A phenylalanine on one of the target's helices sits at the centre of this site, within reach of every helix of the 73-residue minibinder. The target is a DUF1893 domain-containing protein from unclassified Theionarchaea. All structures and binding changes here are computed predictions, not measurements.

Target sequence: MYTDLESAKREFKRTKAAFVIVKDEKVVARSAEKGVAPFFFAANGLGEQVKNASLADKIVGKAVALLTVNSQMISVYTPLISDPAVKVLNDYNIYWEADQIVAMILNRNKDDQCPIEKMVTACDTPEEAFSILKRKFRG

Starting binder: NETDEERRARIFQELFEQGESVARRYREQRAAGADDFSELEREMLDLAARARRQGLPQLAQAFLRNRRFYFGN

Here is the predicted structure of the unmutated complex.
Amino acid sequence: MYTDLESAKREFKRTKAAFVIVKDEKVVARSAEKGVAPFFFAANGLGEQVKNASLADKIVGKAVALLTVNSQMISVYTPLISDPAVKVLNDYNIYWEADQIVAMILNRNKDDQCPIEKMVTACDTPEEAFSILKRKFRG
Amino acid sequence: NETDEERRARIFQELFEQGESVARRYREQRAAGADDFSELEREMLDLAARARRQGLPQLAQAFLRNRRFYFGN
Repeated sequence: MYTDLESAKREFKRTKAAFVIVKDEKVVARSAEKGVAPFFFAANGLGEQVKNASLADKIVGKAVALLTVNSQMISVYTPLISDPAVKVLNDYNIYWEADQIVAMILNRNKDDQCPIEKMVTACDTPEEAFSILKRKFRG
Repeated sequence: NETDEERRARIFQELFEQGESVARRYREQRAAGADDFSELEREMLDLAARARRQGLPQLAQAFLRNRRFYFGN
């Protein structure tokens, strides 16, 4: 059923990437750089090329989930997903698999929520999150 | 013994990472108060040209789209 997702998951594990995007049996993006910014660079640049694609990503919080919806991707694998991300993916009928579910994505010091996650906490739509992240990454 | 497909994937990855670096440096320079990004824009345009010469038109298009996003037309 989700052939591209299995391919993305396999490439992700083989290459130890931070994320891999697969569409029509081809890797259309792979990155070793952690964080939402490299994912945004890929999604924004590729545009329609990632519609109906499948994602494997090291960490999926609400920001990545909303960007995935905004890009019209159809499935996601991640070792680590947050509760807000699960809600987004379910609300938009995106198929997902995860190894572990956590309440929230934490910052590096593990004493607060990730700053990007804080920025999108109140977002209700993928368009709103995309607009916020555009301003963050563009200036 | 690298196939043509493997070579294309390797080149794609190398160019993509360079584009990520341009975007990262943009964010760093902007945070530091820079207001002239013409050097970074030229790098992104050069990446698009290199991607096209290497037979990667989808990646070239992605660089041009990101060039417009980060640097304006």

That phenylalanine is target Phe41. Binder helix 1 runs past it and a neighbouring strand, while helix 3 lies along target Phe40 to Gln49. Each mutant makes one binder replacement in the best design so far and is compared with that design.

The first mutant is p.Gln13Phe in helix 1, where glutamine rests against target Arg30 and hydrogen-bonds to its backbone. Predicted binding is about the same, so Gln13 stays. The ring touches target Val27, Ala29 and Arg30, which may just offset the lost hydrogen bond.

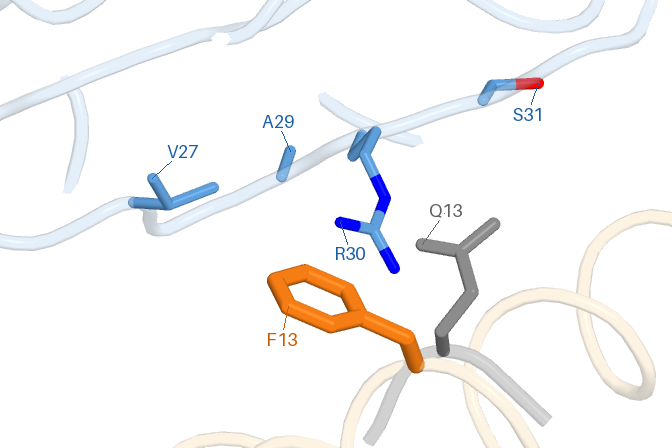
Binder p.Gln13Phe, with the old side chain in gray, the new in orange and target Val27, Ala29, Arg30 and Ser31 in blue. The close-ups each come from a single predicted structure, whose polar contacts are dashed; some don't hold up in repeat predictions, and the text doesn't count them.

In p.Glu20Leu, the original helix 1 glutamate hydrogen-bonds to target Ser31, touches target Phe41 and lies near the like charge of target Glu33. The replacement is predicted to boost binding and is kept. Leucine nestles against target Ser31, Pro38 and Phe41, though binder Arg24 loses its salt bridge to target Glu33. Less repulsion and a nonpolar neighbour for the ring probably outweigh the lost polar contacts.

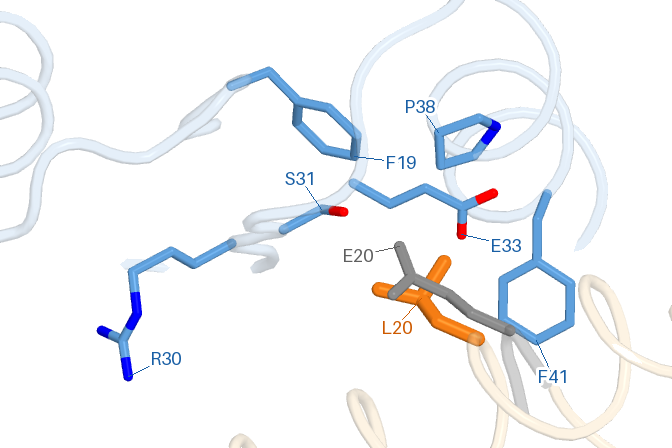
Binder p.Glu20Leu among target Ser31, Glu33, Pro38 and Phe41.

On helix 3, p.Gln58Leu changes a residue that touches target Gln49 and hydrogen-bonds to it through the binder backbone. Leucine is predicted to boost binding and carries forward. Both contacts persist, so they don't explain the gain; leucine's strong preference for helices might contribute.

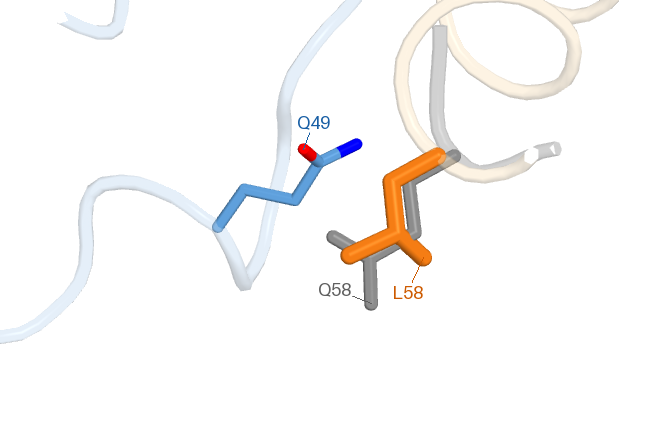
Binder p.Gln58Leu beside target Gln49.

The mutant p.Glu17Tyr alters a helix 1 glutamate that only grazes target Arg30. It is predicted to diminish binding and is dropped. Tyrosine reaches target Glu33, but the salt bridge from binder Arg27 to that residue disappears, as do binder Gln13's hydrogen bond and binder Leu20's contact with target Ser31. Despite new packing elsewhere, the bulky ring seems to unsettle its neighbours.

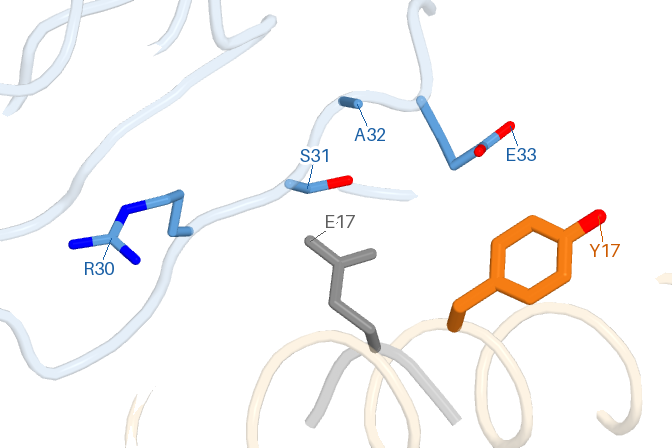
Binder p.Glu17Tyr near target Arg30 through Glu33.

With p.Phe63Tyr, a hydroxyl is added to a helix 3 ring that leans on target Phe41. This is predicted to diminish binding sharply, and Phe63 stays. Tyrosine still meets target Phe41, but binder Phe16 no longer does. The hydroxyl may be costly to bury and may disturb the aromatic cluster.

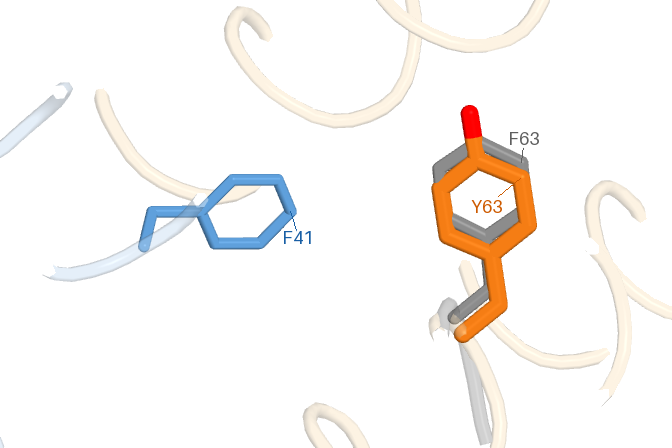
Binder p.Phe63Tyr with target Phe41.

A turn further along, p.Asn66Gln lengthens an amide side chain that touches target Phe41 and hydrogen-bonds to its backbone and to target Asn44. The extra methylene is predicted to diminish binding and is not retained. Glutamine keeps those bonds and touches target Gly45, while binder Met44 and Phe63 lose contact with target Phe41. It plausibly props the surfaces apart.

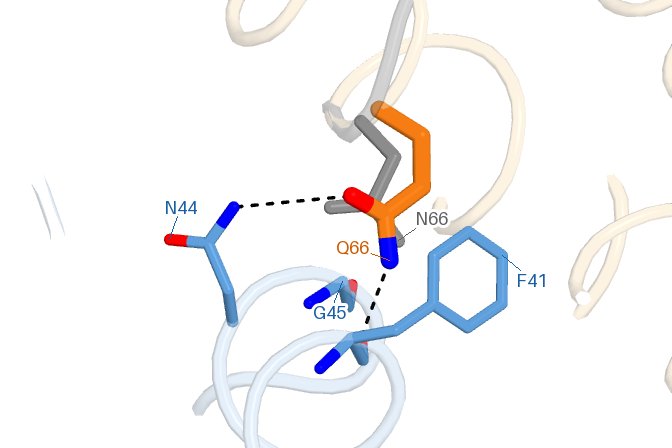
Binder p.Asn66Gln facing target Phe41, Asn44 and Gly45.

Next is p.Ala62Thr, where helix 3 sets a methyl group against target Gly45 and Leu46. Threonine is predicted to diminish binding greatly, so alanine remains. The contact with target Leu46 goes, along with binder Leu58's backbone hydrogen bond and some helix 1 contacts. Glycine lets helices approach closely, and a branched side chain probably cannot fit.

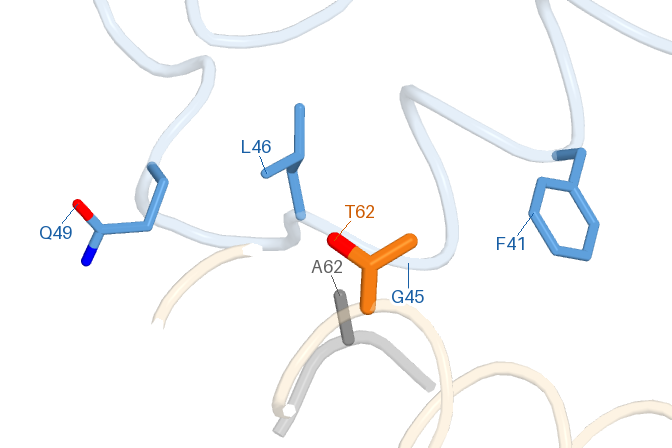
Binder p.Ala62Thr opposite target Phe41, Gly45, Leu46 and Gln49.

In helix 1, p.Arg24His replaces an arginine that now simply rests against target Glu33. The change is predicted to diminish binding and is discarded. Histidine keeps the contact and even adds a hydrogen bond there. Because it is mostly neutral, weaker attraction to the glutamate may be the cost.

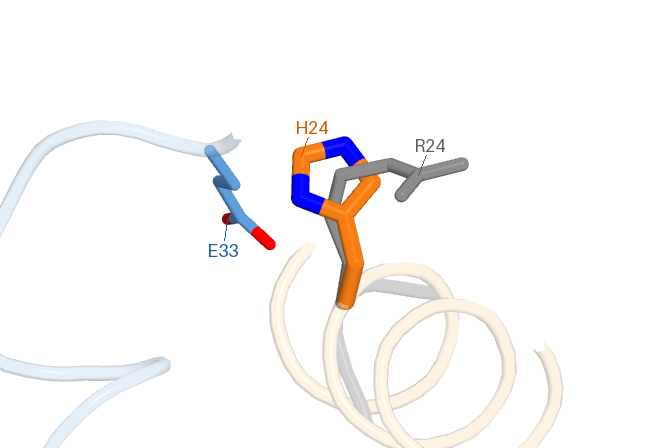
Binder p.Arg24His next to target Glu33.

The replacement p.Phe12Tyr adds a hydroxyl to a helix 1 ring lying against target Val28. Predicted to boost binding, it joins the best design so far. Tyrosine preserves the packing and hydrogen-bonds to the backbone of target Val28. That link to the strand apparently outweighs the loss of binder Gln13's bond to target Arg30.

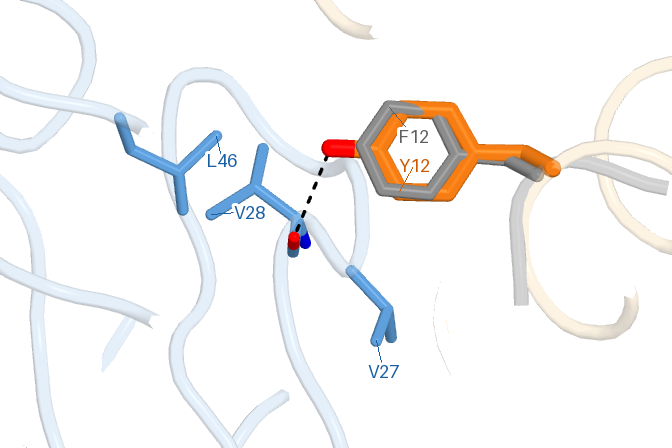
Binder p.Phe12Tyr with target Val27, Val28 and Leu46.

For p.Arg30Asn, the binder's helix 1 arginine starts out touching target Gly139 and hydrogen-bonding to the backbones of target Arg138 and Gly139. Predicted binding hardly moves, and arginine stays. Asparagine only brushes those residues, suggesting that bonds to this end of the target chain add little.

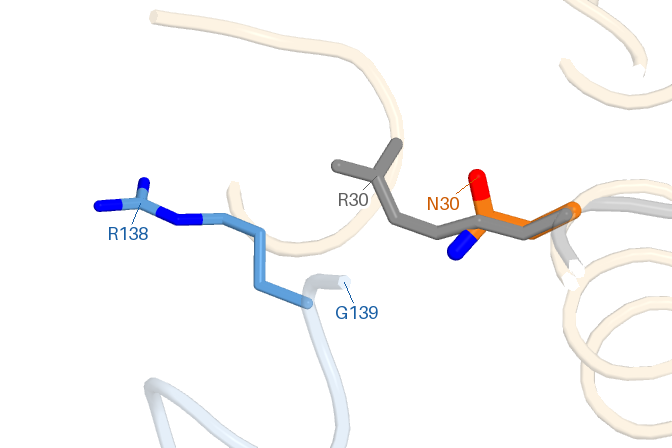
Binder p.Arg30Asn near target Arg138 and Gly139.

With p.Ala23Val, a small helix 1 side chain touching target Phe41 grows larger. Modelled binding is essentially unchanged, so Ala23 is retained. Valine touches the same ring while binder Tyr70 loses it, perhaps trading one contact for another.

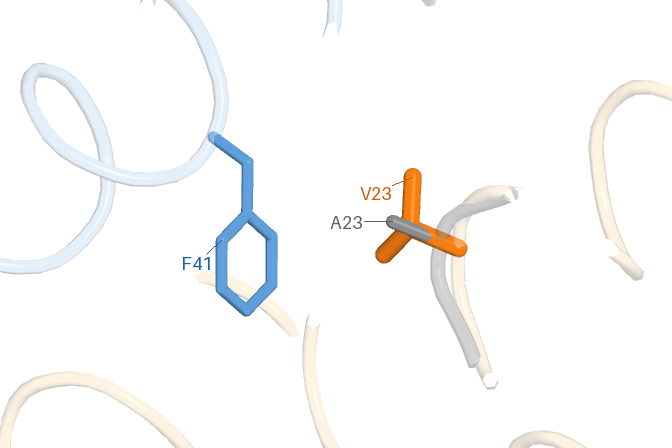
Binder p.Ala23Val beside target Phe41.

The mutant p.Arg27Leu removes a helix 1 arginine that forms a salt bridge with target Glu33 and touches target Ala37. Binding is predicted to hold steady, and the replacement is not adopted. Leucine meets target Phe137 instead, and binder Arg24 takes over the salt bridge, which may compensate.

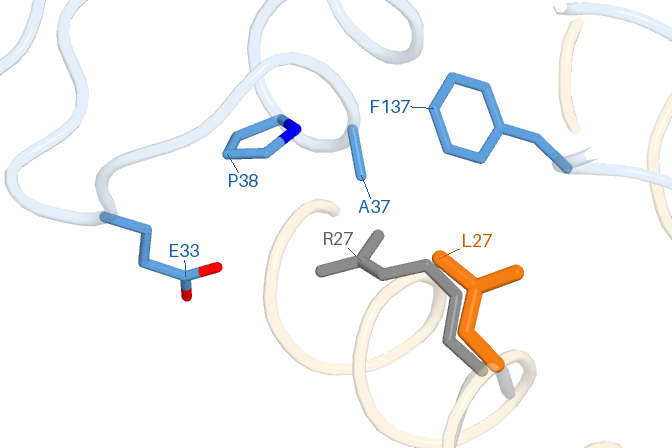
Binder p.Arg27Leu among target Glu33, Ala37, Pro38 and Phe137.

In p.Phe16Asn, the outgoing helix 1 ring spans target Ala29, Phe41 and Ala42. Asparagine is predicted to diminish binding, so Phe16 stays. The amide hydrogen-bonds to the backbone of target Arg30, but the packing is gone and binder Tyr12 shifts off target Val28. A polar bond seems a poor exchange for filling this hydrophobic patch.

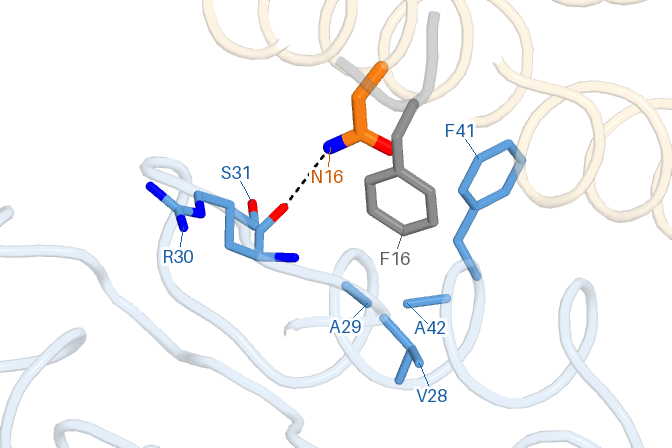
Binder p.Phe16Asn with target Val28, Ala29, Arg30, Phe41 and Ala42.

On helix 3, p.Arg65His changes a residue that lies against target Gly45 and hydrogen-bonds to its backbone. The prediction is for similar binding, leaving Arg65 in place. Histidine reproduces both contacts, so a full positive charge looks unnecessary here.

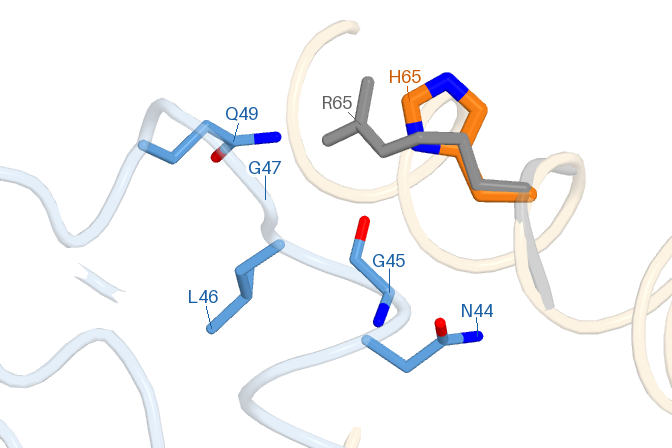
Binder p.Arg65His alongside target Asn44 through Gly47 and Gln49.

The replacement p.Arg30Tyr revisits the binder arginine bonded to the backbones of target Arg138 and Gly139. Computed binding stays level, and tyrosine is not carried forward. It keeps the packing and hydrogen bond at target Gly139 only, consistent with a tolerant edge position.

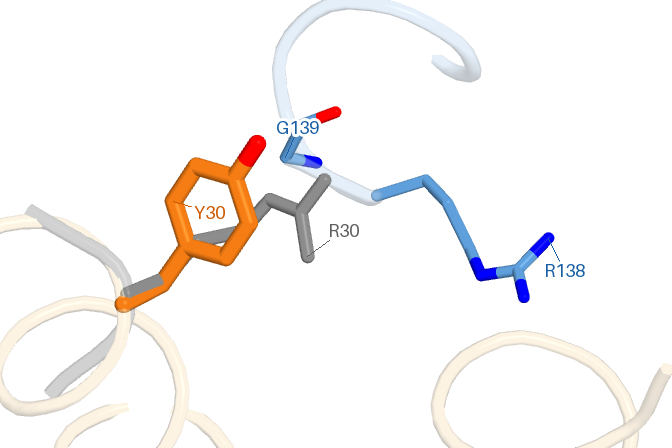
Binder p.Arg30Tyr by target Arg138 and Gly139.

With p.Arg27Ile, a branched hydrocarbon replaces the arginine contacting target Glu33 and Ala37. No appreciable change in binding is predicted, so Arg27 remains. Like leucine, isoleucine reaches target Phe137, and this packing may balance the lost salt bridge. Binder Phe16 also slips off target Phe41, so that loss alone is unlikely to explain the p.Phe63Tyr result.

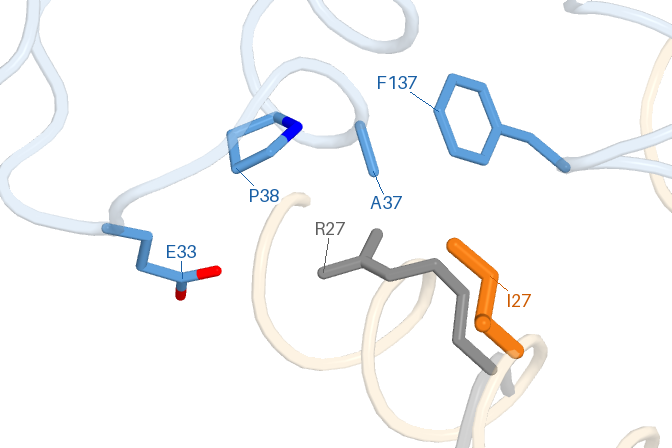
Binder p.Arg27Ile with target Glu33, Ala37, Pro38 and Phe137.

The best design overall is p.Phe12Tyr/p.Glu20Leu/p.Gln58Leu. Together these replacements are predicted to boost binding greatly over the start, and the interface is modelled with confidence.

Final binder: NETDEERRARIYQELFEQGLSVARRYREQRAAGADDFSELEREMLDLAARARRQGLPLLAQAFLRNRRFYFGN

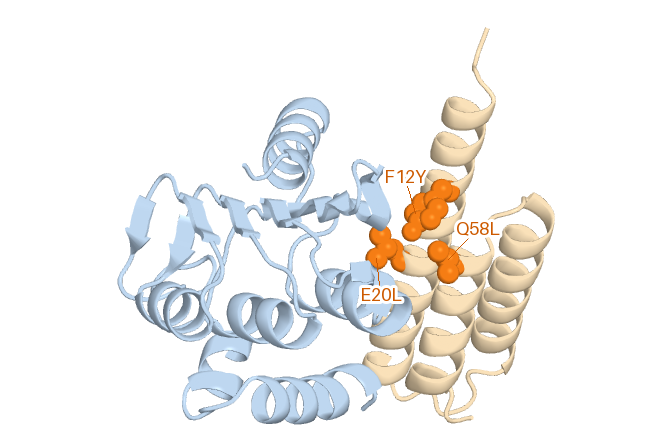
The final complex, with the target in pale blue, the binder in pale orange and side chains that differ from the start as orange spheres.

For your own binder, the predictions favor a snug, largely nonpolar collar around target Phe41, built here from binder Phe16, Leu20, Ala23, Met44, Phe63 and Tyr70. On helix 3, they favor a small alanine at 62 opposite target Gly45, a short amide at 66 and, for less clear reasons, leucine at 58. On helix 1, they favor a tyrosine at 12 that bonds to the target strand and a positive charge at 24 near target Glu33. Binder positions 13, 23, 27, 30 and 65 tolerate the replacements tried.

The predictions argue against an acid at binder position 20, a small polar residue at 16, a bulky ring at 17, a hydroxyl on the ring at 63, and extra size at 62 or 66.